The target is a YheU family protein from a Bdellovibrionales bacterium, or possibly one domain of it.

Target sequence: MLAITNGNKKDEEYLEIPRARISSPALSSLIEEFILREGTDYGHTETSLEEKKRVVYKQLDSGRVKIVYSLTTQNTTLILSEDLARL

The site spans strands, loops and helices, mixing hydrophobic side chains such as Leu15, Ile17 and Tyr69 with the charged Arg21 and Glu33. The binder was a helical miniprotein of 94 residues.

Starting sequence: SEEEVEAKAKILRAEIKELIGKLKKGEVDPKKDLRELQKEVAPAFLSMGIFPREIEEKIKKIFDEILEEAADPDVDFDDVEEKFEKVIEIYKNQ

Backbone model:
């Protein structure tokens, strides 16, 4: 039995939260946590935190990153849309 | 706004009363129905302008206690309702 047959994991594990429901300070904090959690660089890049945040804001605008509330872990976080689709 | 907070609290109380009634009749799966209630709670806190990780942890603890208690054959539904009211009060006091 594939986990995919449970279908709509958004209803069971995640609730997508519209960006408009989140204050700017709260969104900035979520973005910073996302950057830290993803550990995107090997320590050799010159990309600043502010540059990484701008990239994440663009990813939110394009829908490549989503804001979700995890019903399983009971917290709000950012997730890549491709990772959400694989769940 | 204070009006939006009270409107949401009223909705949450109605959903809680309905959920408790179904739990007493054995008509529901506590995990599934608790997840439905959580869908209403999370957005309310995010709209307050400060990202409250401490508040999320408090609410998580209360929901975990509710789930554990609701699975107990000797569940005290008055105690369960009291715990749900704590969630609403946390929401209203933010």
């Amino acid at each position: 039995m594939l986990a995919i047959t449970n279908g709509n994991k958004k209803d069971e594990e995640y609730l997508e939260i519209p960006r408009a429901r989140i204050s700017s300070p709260a969104l900035s904090s979520l973005i910073e946590e996302f950057i830290l959690r993803e550990g995107t660089d090997y320590g050799h890049t010159e990309t600043s935190l502010e540059e990484k945040k701008r990239v994440v804001y663009k990813q939110l605008d394009s829908g490549r990153v989503k804001i979700v509330y995890s019903l399983t872990t009971q917290n709000t976080t950012l997730i890549l849309s491709e990772d959400l689709a694989r769940l | 706004s204070e009006e939006e907070v009270e409107a949401k609290a009223k909705i949450l109380r109605a959903e809680i009363k309905e959920l408790i009634g179904k739990l007493k009749k054995g008509e529901v799966d506590p995990k599934k129905d608790l997840r439905e209630l959580q869908k209403e709670v999370a957005p309310a806190f995010l709209s307050m302008g400060i990202f409250p990780r401490e508040i999320e942890e408090k609410i998580k603890k209360i929901f975990d206690e509710i789930l554990e208690e609701a699975a107990d054959p000797d569940v005290d539904f008055d105690d369960v309702e009291e715990k749900f009211e704590k969630v609403i009060e946390i929401y209203k006091n933010q």

All structures and binding effects here were computed, not measured in a laboratory. Each step made substitutions in the running best binder and was judged against it.

## Step 1: Lys32 and Phe51

Arginine in place of Lys32 and histidine in place of Phe51 left the score about level. Neither this variant nor the starting design had a reliable placement on the target, and the start remained the running best.

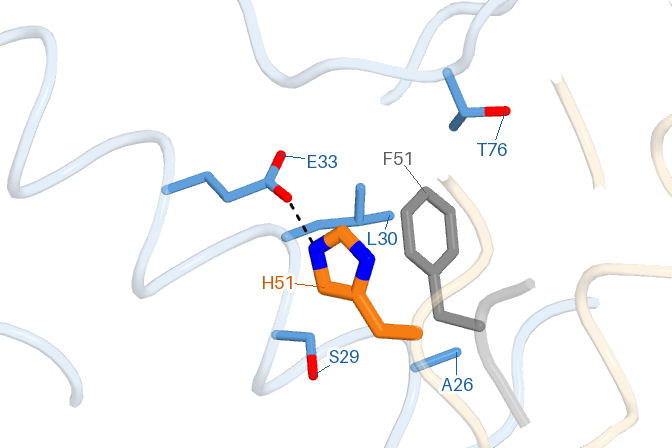
Histidine replacing Phe51 near target Ser29 and Glu33, with the old side chain gray, the new one orange and target residues blue. In every panel, a dashed line is a polar contact in that particular model; the text follows the consensus of the predictions, so the two can differ.

## Step 2: Lys39, Ala42 and Lys60

Arginine in place of Lys39, glutamine in place of Ala42 and histidine in place of Lys60 gave a predicted loss. The binding position was still uncertain, so contacts could not explain it.

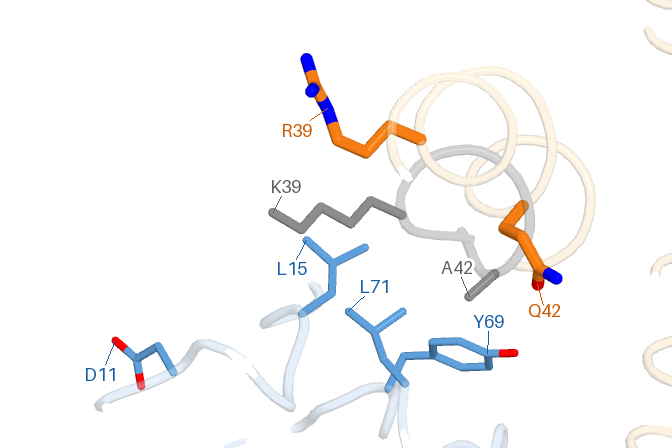
Arginine at 39 and glutamine at 42, with target Leu15, Tyr69 and Leu71.

## Step 3: Pro43 and Phe51

Valine in place of Pro43, with histidine in place of Phe51, produced a large predicted gain. A well-defined complex appeared. Val43, in the second helix, rested against the target's Ile17 and Arg21. His51, in the following loop, lay against target Ser29 and hydrogen-bonded to Glu33, a bond that a phenylalanine side chain cannot make.

The histidine had not sufficed in step 1, which suggests that valine mattered, perhaps by restoring the helical backbone hydrogen bond that proline lacks while offering a hydrophobic surface. Valine was never tried alone, however. Both substitutions entered the running best.

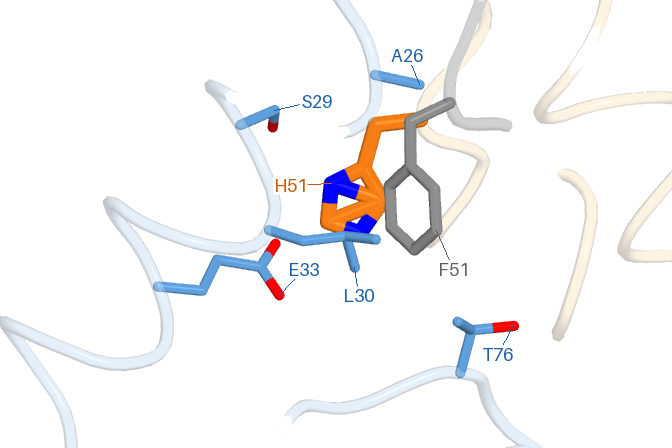
Histidine replacing Phe51, with target Ala26, Ser29, Leu30 and Glu33.

## Step 4: Glu36, Leu46 and Ser47

With glutamine in place of Glu36, isoleucine in place of Leu46 and arginine in place of Ser47, the design was far inferior by the score. Leu46 had nestled against target Ile22, Ala26 and Thr76, its backbone hydrogen-bonded to Ser23. The binder now docked differently, with Ile46 against target Leu15 and Tyr69, while positions 36 and 47 lost their faint contacts. Isoleucine branches closer to the backbone and may have fitted the original hollow poorly.

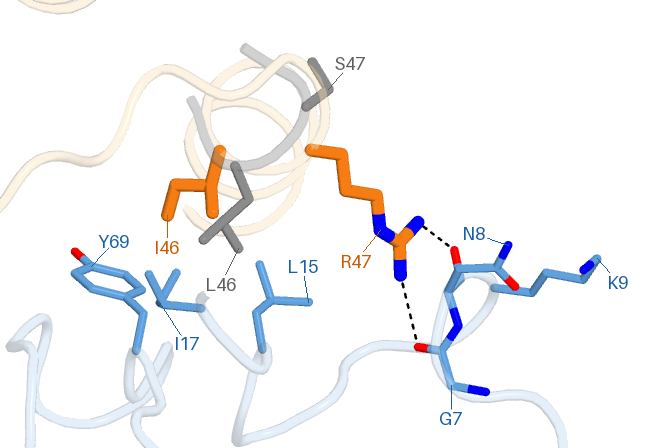
Isoleucine at 46 and arginine at 47, with target Leu15, Ile17 and Tyr69 and the old binder overlaid on the new pose.

## Step 5: Gly49, Glu56 and Asp64

Glutamate in place of Gly49, aspartate in place of Glu56 and tyrosine in place of Asp64 were predicted to weaken binding greatly. Each position gave up hydrogen bonding. Glu49 met target Pro25 but lost glycine's backbone bond to Ser23. Asp56, one carbon shorter than glutamate, only grazed target Asn75 and no longer bonded to Thr76. Tyr64 leaned on target Gln74 where aspartate had hydrogen-bonded to it.

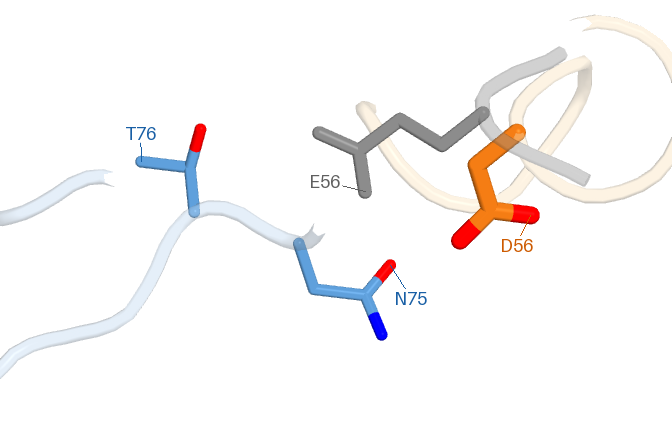
Aspartate replacing Glu56, with target Asn75 and Thr76.

## Step 6: Arg35, Leu46 and Asp64

Glutamine in place of Arg35, alanine in place of Leu46 and leucine in place of Asp64 brought a large predicted loss, and no dependable complex. Arg35 had lain along target Leu71. Alanine probably left leucine's hollow underfilled, and a leucine side chain at 64 could not hydrogen-bond to target Gln74.

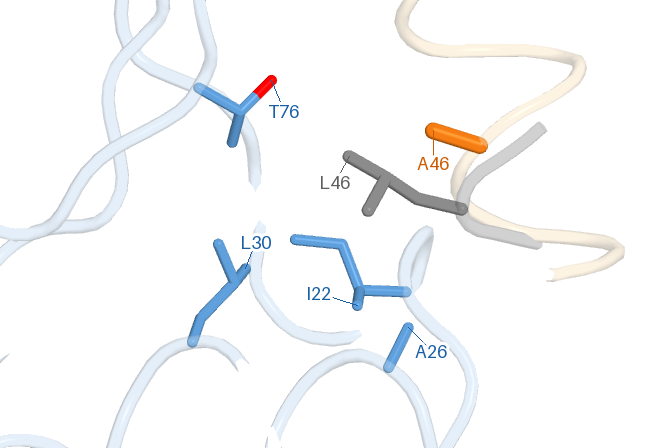
Alanine replacing Leu46, overlaid on the earlier pose, with target Ile22, Ala26 and Thr76.

## Step 7: Lys39, Asp64 and Ile88

The predicted effect of alanine in place of Lys39, isoleucine in place of Asp64 and valine in place of Ile88 was negative. Lysine's long chain had covered target Leu15, Ile17 and Tyr69, whereas alanine reached only Tyr69. Ile64 lost the bond to target Gln74, and position 88 stayed off the interface. These losses apparently outweighed any relief from removing a positive charge near target Arg21.

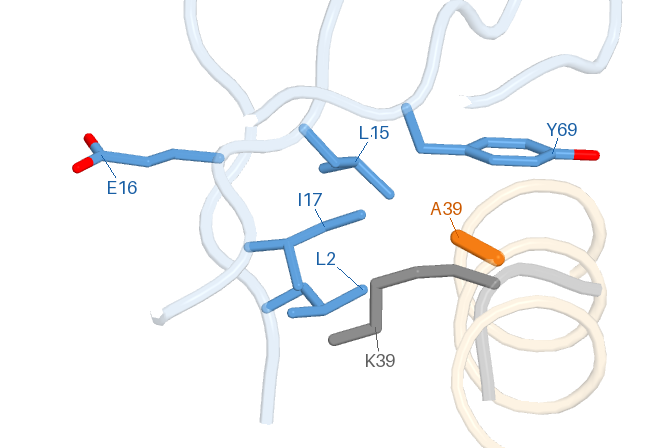
Alanine replacing Lys39, with target Leu15, Ile17 and Tyr69.

## Step 8: Val43, His51 and Asp64

Aspartate in place of Val43, with glutamine in place of both His51 and Asp64, was far inferior by the score. The binder no longer had a clear placement. Although aspartate could in principle pair with target Arg21, burying its charge against Ile17 may have been costly. The glutamines also replaced the hydrogen-bond partners of target Glu33 and Gln74.

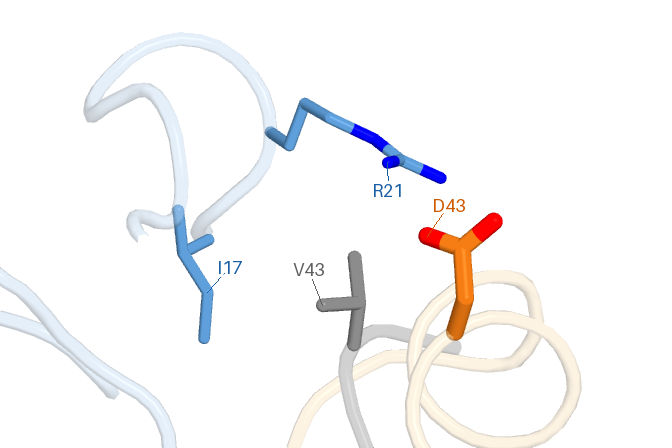
Aspartate replacing Val43, overlaid on the earlier pose, with target Ile17 and Arg21.

## Step 9: Glu36, Ala42 and Leu46

Leucine in place of Glu36, glycine in place of Ala42 and serine in place of Leu46 had a strongly negative predicted effect. The docking became uncertain. Glu36 had only brushed target Leu15, making the other changes likelier causes: glycine removed the methyl group facing target Tyr69, and small, polar serine was a poor substitute for leucine beside target Ile22.

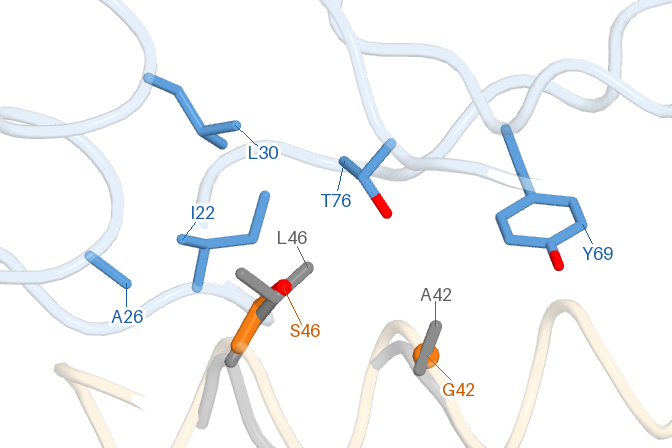
Serine at 46 and glycine at 42, overlaid on the earlier pose, with target Ile22, Ala26 and Tyr69.

## Step 10: Glu36, Gln38 and Leu46

Aspartate in place of Glu36, alanine in place of Gln38 and valine in place of Leu46 led to a large predicted loss, again without a reliable complex. Gln38 had both touched and hydrogen-bonded to target Tyr69, a double role that alanine cannot fill. Valine kept position 46 hydrophobic but may have lacked leucine's reach.

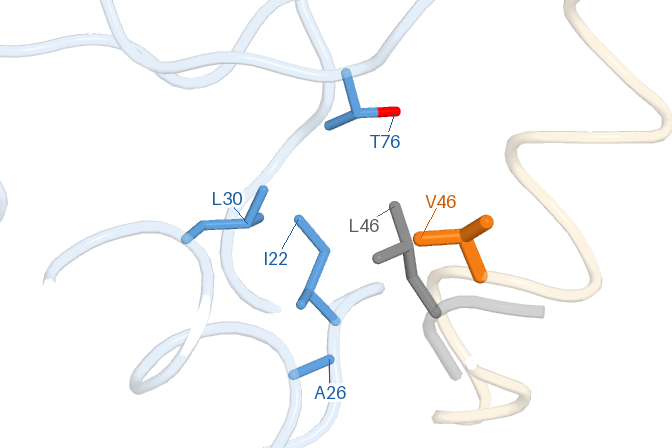
Valine replacing Leu46, overlaid on the earlier pose, with target Ile22, Ala26 and Thr76.

## Step 11: Ala42 and Ile50

Tyrosine in place of Ala42 and leucine in place of Ile50 were predicted to weaken binding sharply. Position 42 still met target Tyr69, and position 50 still skimmed Ala26. However, the binder's Leu46 lost its contact with target Thr76 and its backbone-to-backbone bond with Ser23. The bulky ring may have nudged the helix out of its seat.

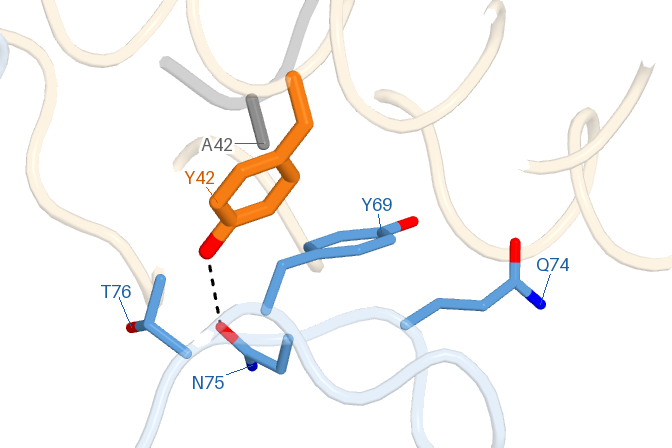
Tyrosine replacing Ala42, with target Tyr69, Gln74 and Thr76.

## Step 12: Val43 and Gly49

With alanine in place of Val43 and valine in place of Gly49, the predicted loss was large, and no convincing complex formed. Alanine suits helices but offers less surface to target Ile17 and Arg21. Valine may also have distorted the loop where glycine had bonded to target Ser23.

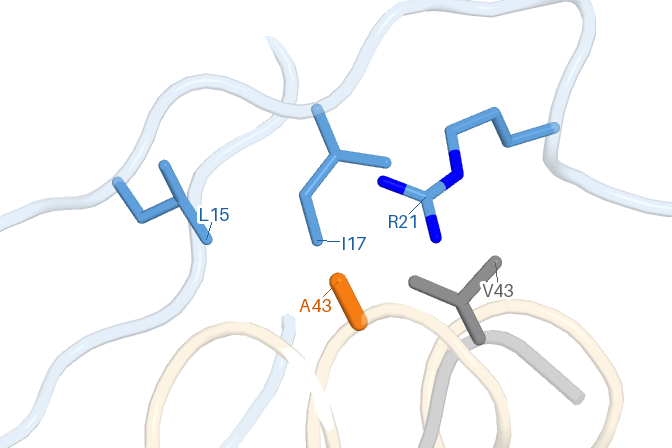
Alanine replacing Val43, with target Leu15, Ile17 and Arg21.

## Step 13: Lys32, Lys86 and Val87

Arginine in place of Lys32, glutamate in place of Lys86 and proline in place of Val87 gave a predicted gain. None of these positions touched the target consistently before or after, so contacts did not explain the result. All three substitutions joined the running best.

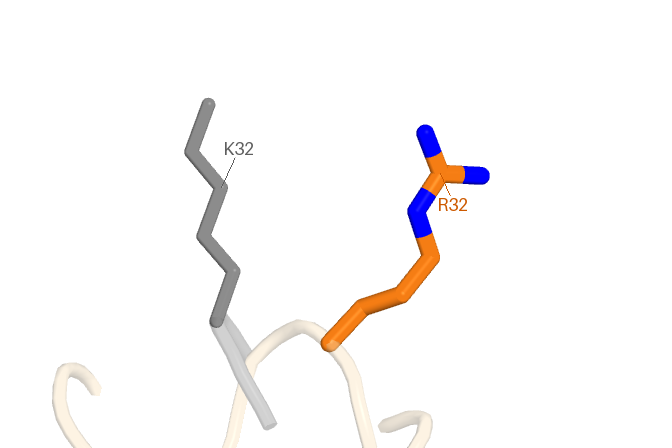
Arginine replacing Lys32, with no target residue close enough to draw.

## Step 14: Lys22, Gln38 and Lys39

Leucine in place of Lys22, glycine in place of Gln38 and tyrosine in place of Lys39 made the design far inferior by the score. Position 22 stayed off the interface. Tyr39 kept lysine's three packing partners and added a hydrogen bond to the backbone of target Glu16, while the binder's Pro52 reached target Leu30. Gly38, though, lost the bond to target Tyr69 and scarcely touched it. That loss, or glycine's tendency to loosen helices, may have dominated.

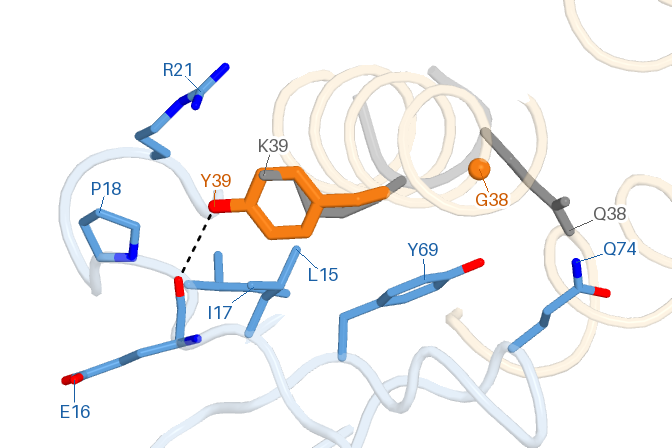
Tyrosine at 39 and glycine at 38, with target Leu15, Glu16, Ile17 and Tyr69.

## Step 15: Gln38, Lys39 and Gln94

Glycine in place of Gln38 and tyrosine in place of Lys39, now with asparagine in place of Gln94, had a strongly negative predicted effect. Position 94 made no lasting contact. Gly38 again lost the bond to target Tyr69, and the binder shifted, with Tyr39 meeting target Met1 instead of Ile17. Its Arg35 gained a salt bridge to target Glu13, but its Glu40 lost one to Arg21 and its Glu56 no longer bonded to Thr76. Two large losses implicated the shared pair without separating its members.

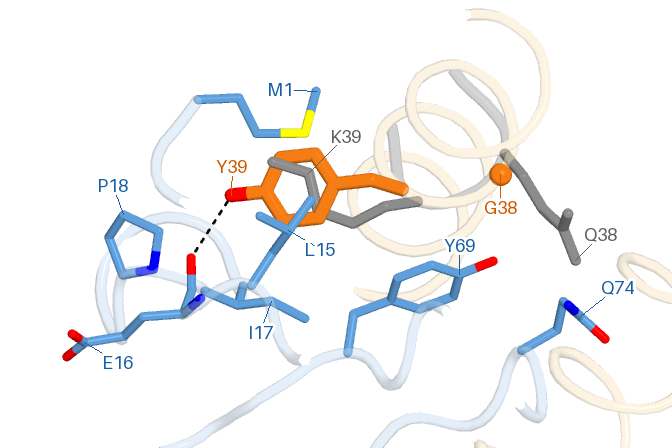
Tyrosine at 39 and glycine at 38, with target Met1, Leu15, Glu16 and Tyr69.

## Step 16: Gln38, Ala42 and Ile50

Histidine in place of Gln38, valine in place of Ala42 and lysine in place of Ile50 were predicted to weaken binding. His38 preserved the bond to target Tyr69 and also met Gln74, but Val42 only grazed target Tyr69 and Thr76, and Lys50 remained peripheral. The binder's Lys39 lost contact with target Ile17, as did its Glu56 packing against Thr76. Extra bulk at 42 may again have disturbed the fit.

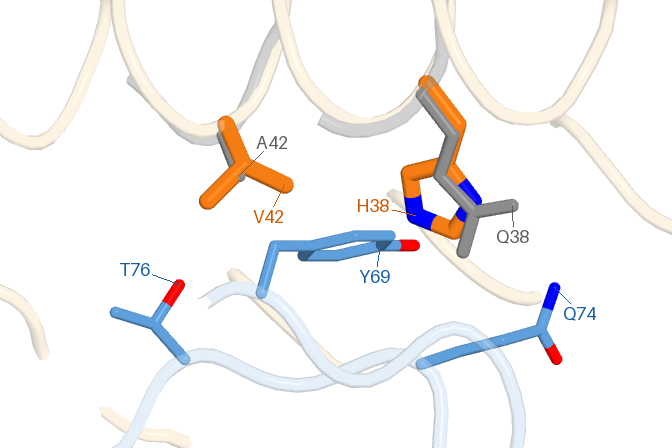
Histidine at 38 and valine at 42, with target Tyr69, Gln74 and Thr76.

## What the predictions favor

The overall best came from step 13. It carried Arg32, Val43, His51, Glu86 and Pro87, had a confidently modelled interface, and was far superior to the start by the score.

Final sequence: SEEEVEAKAKILRAEIKELIGKLKKGEVDPKRDLRELQKEVAVAFLSMGIHPREIEEKIKKIFDEILEEAADPDVDFDDVEEKFEEPIEIYKNQ

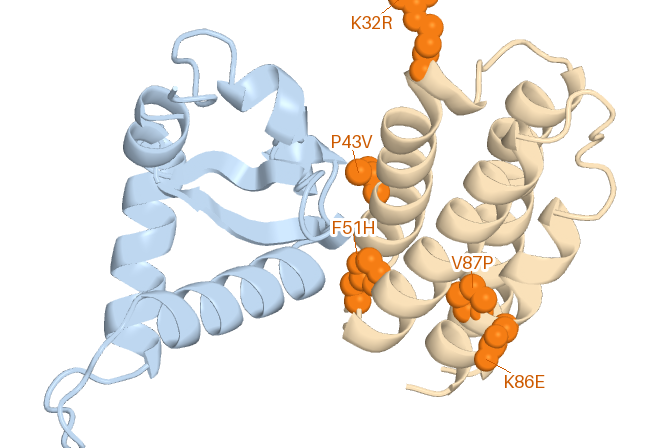
The final complex, with the target pale blue, the binder pale orange and side chains that differ from the start as orange spheres.

The predictions favor a closely fitted second helix: leucine at 46 against target Ile22, Ala26 and Thr76, valine at 43 against Ile17 and Arg21, and a small alanine at 42 facing Tyr69. Position 38 appears to need a hydrogen-bond partner for target Tyr69, and 39 a long side chain covering Leu15 and Ile17.

Around this core, the binder's Glu40 and Arg53 formed salt bridges with target Arg21 and Glu33, respectively. Its Glu56 was long enough to hydrogen-bond to target Thr76, while its Arg35 and Lys60 lay against target Leu71 and Gln74. The binder's Gly49, His51 and Asp64 seem worth keeping too, though their hydrogen bonds were not among the final model's main contacts.

The predictions argue against proline or aspartate at 43, smaller or beta-branched residues at 46, bulk at 42, and glycine at 38 or 42. Every substitution was tested alongside others, so these preferences remain inferences.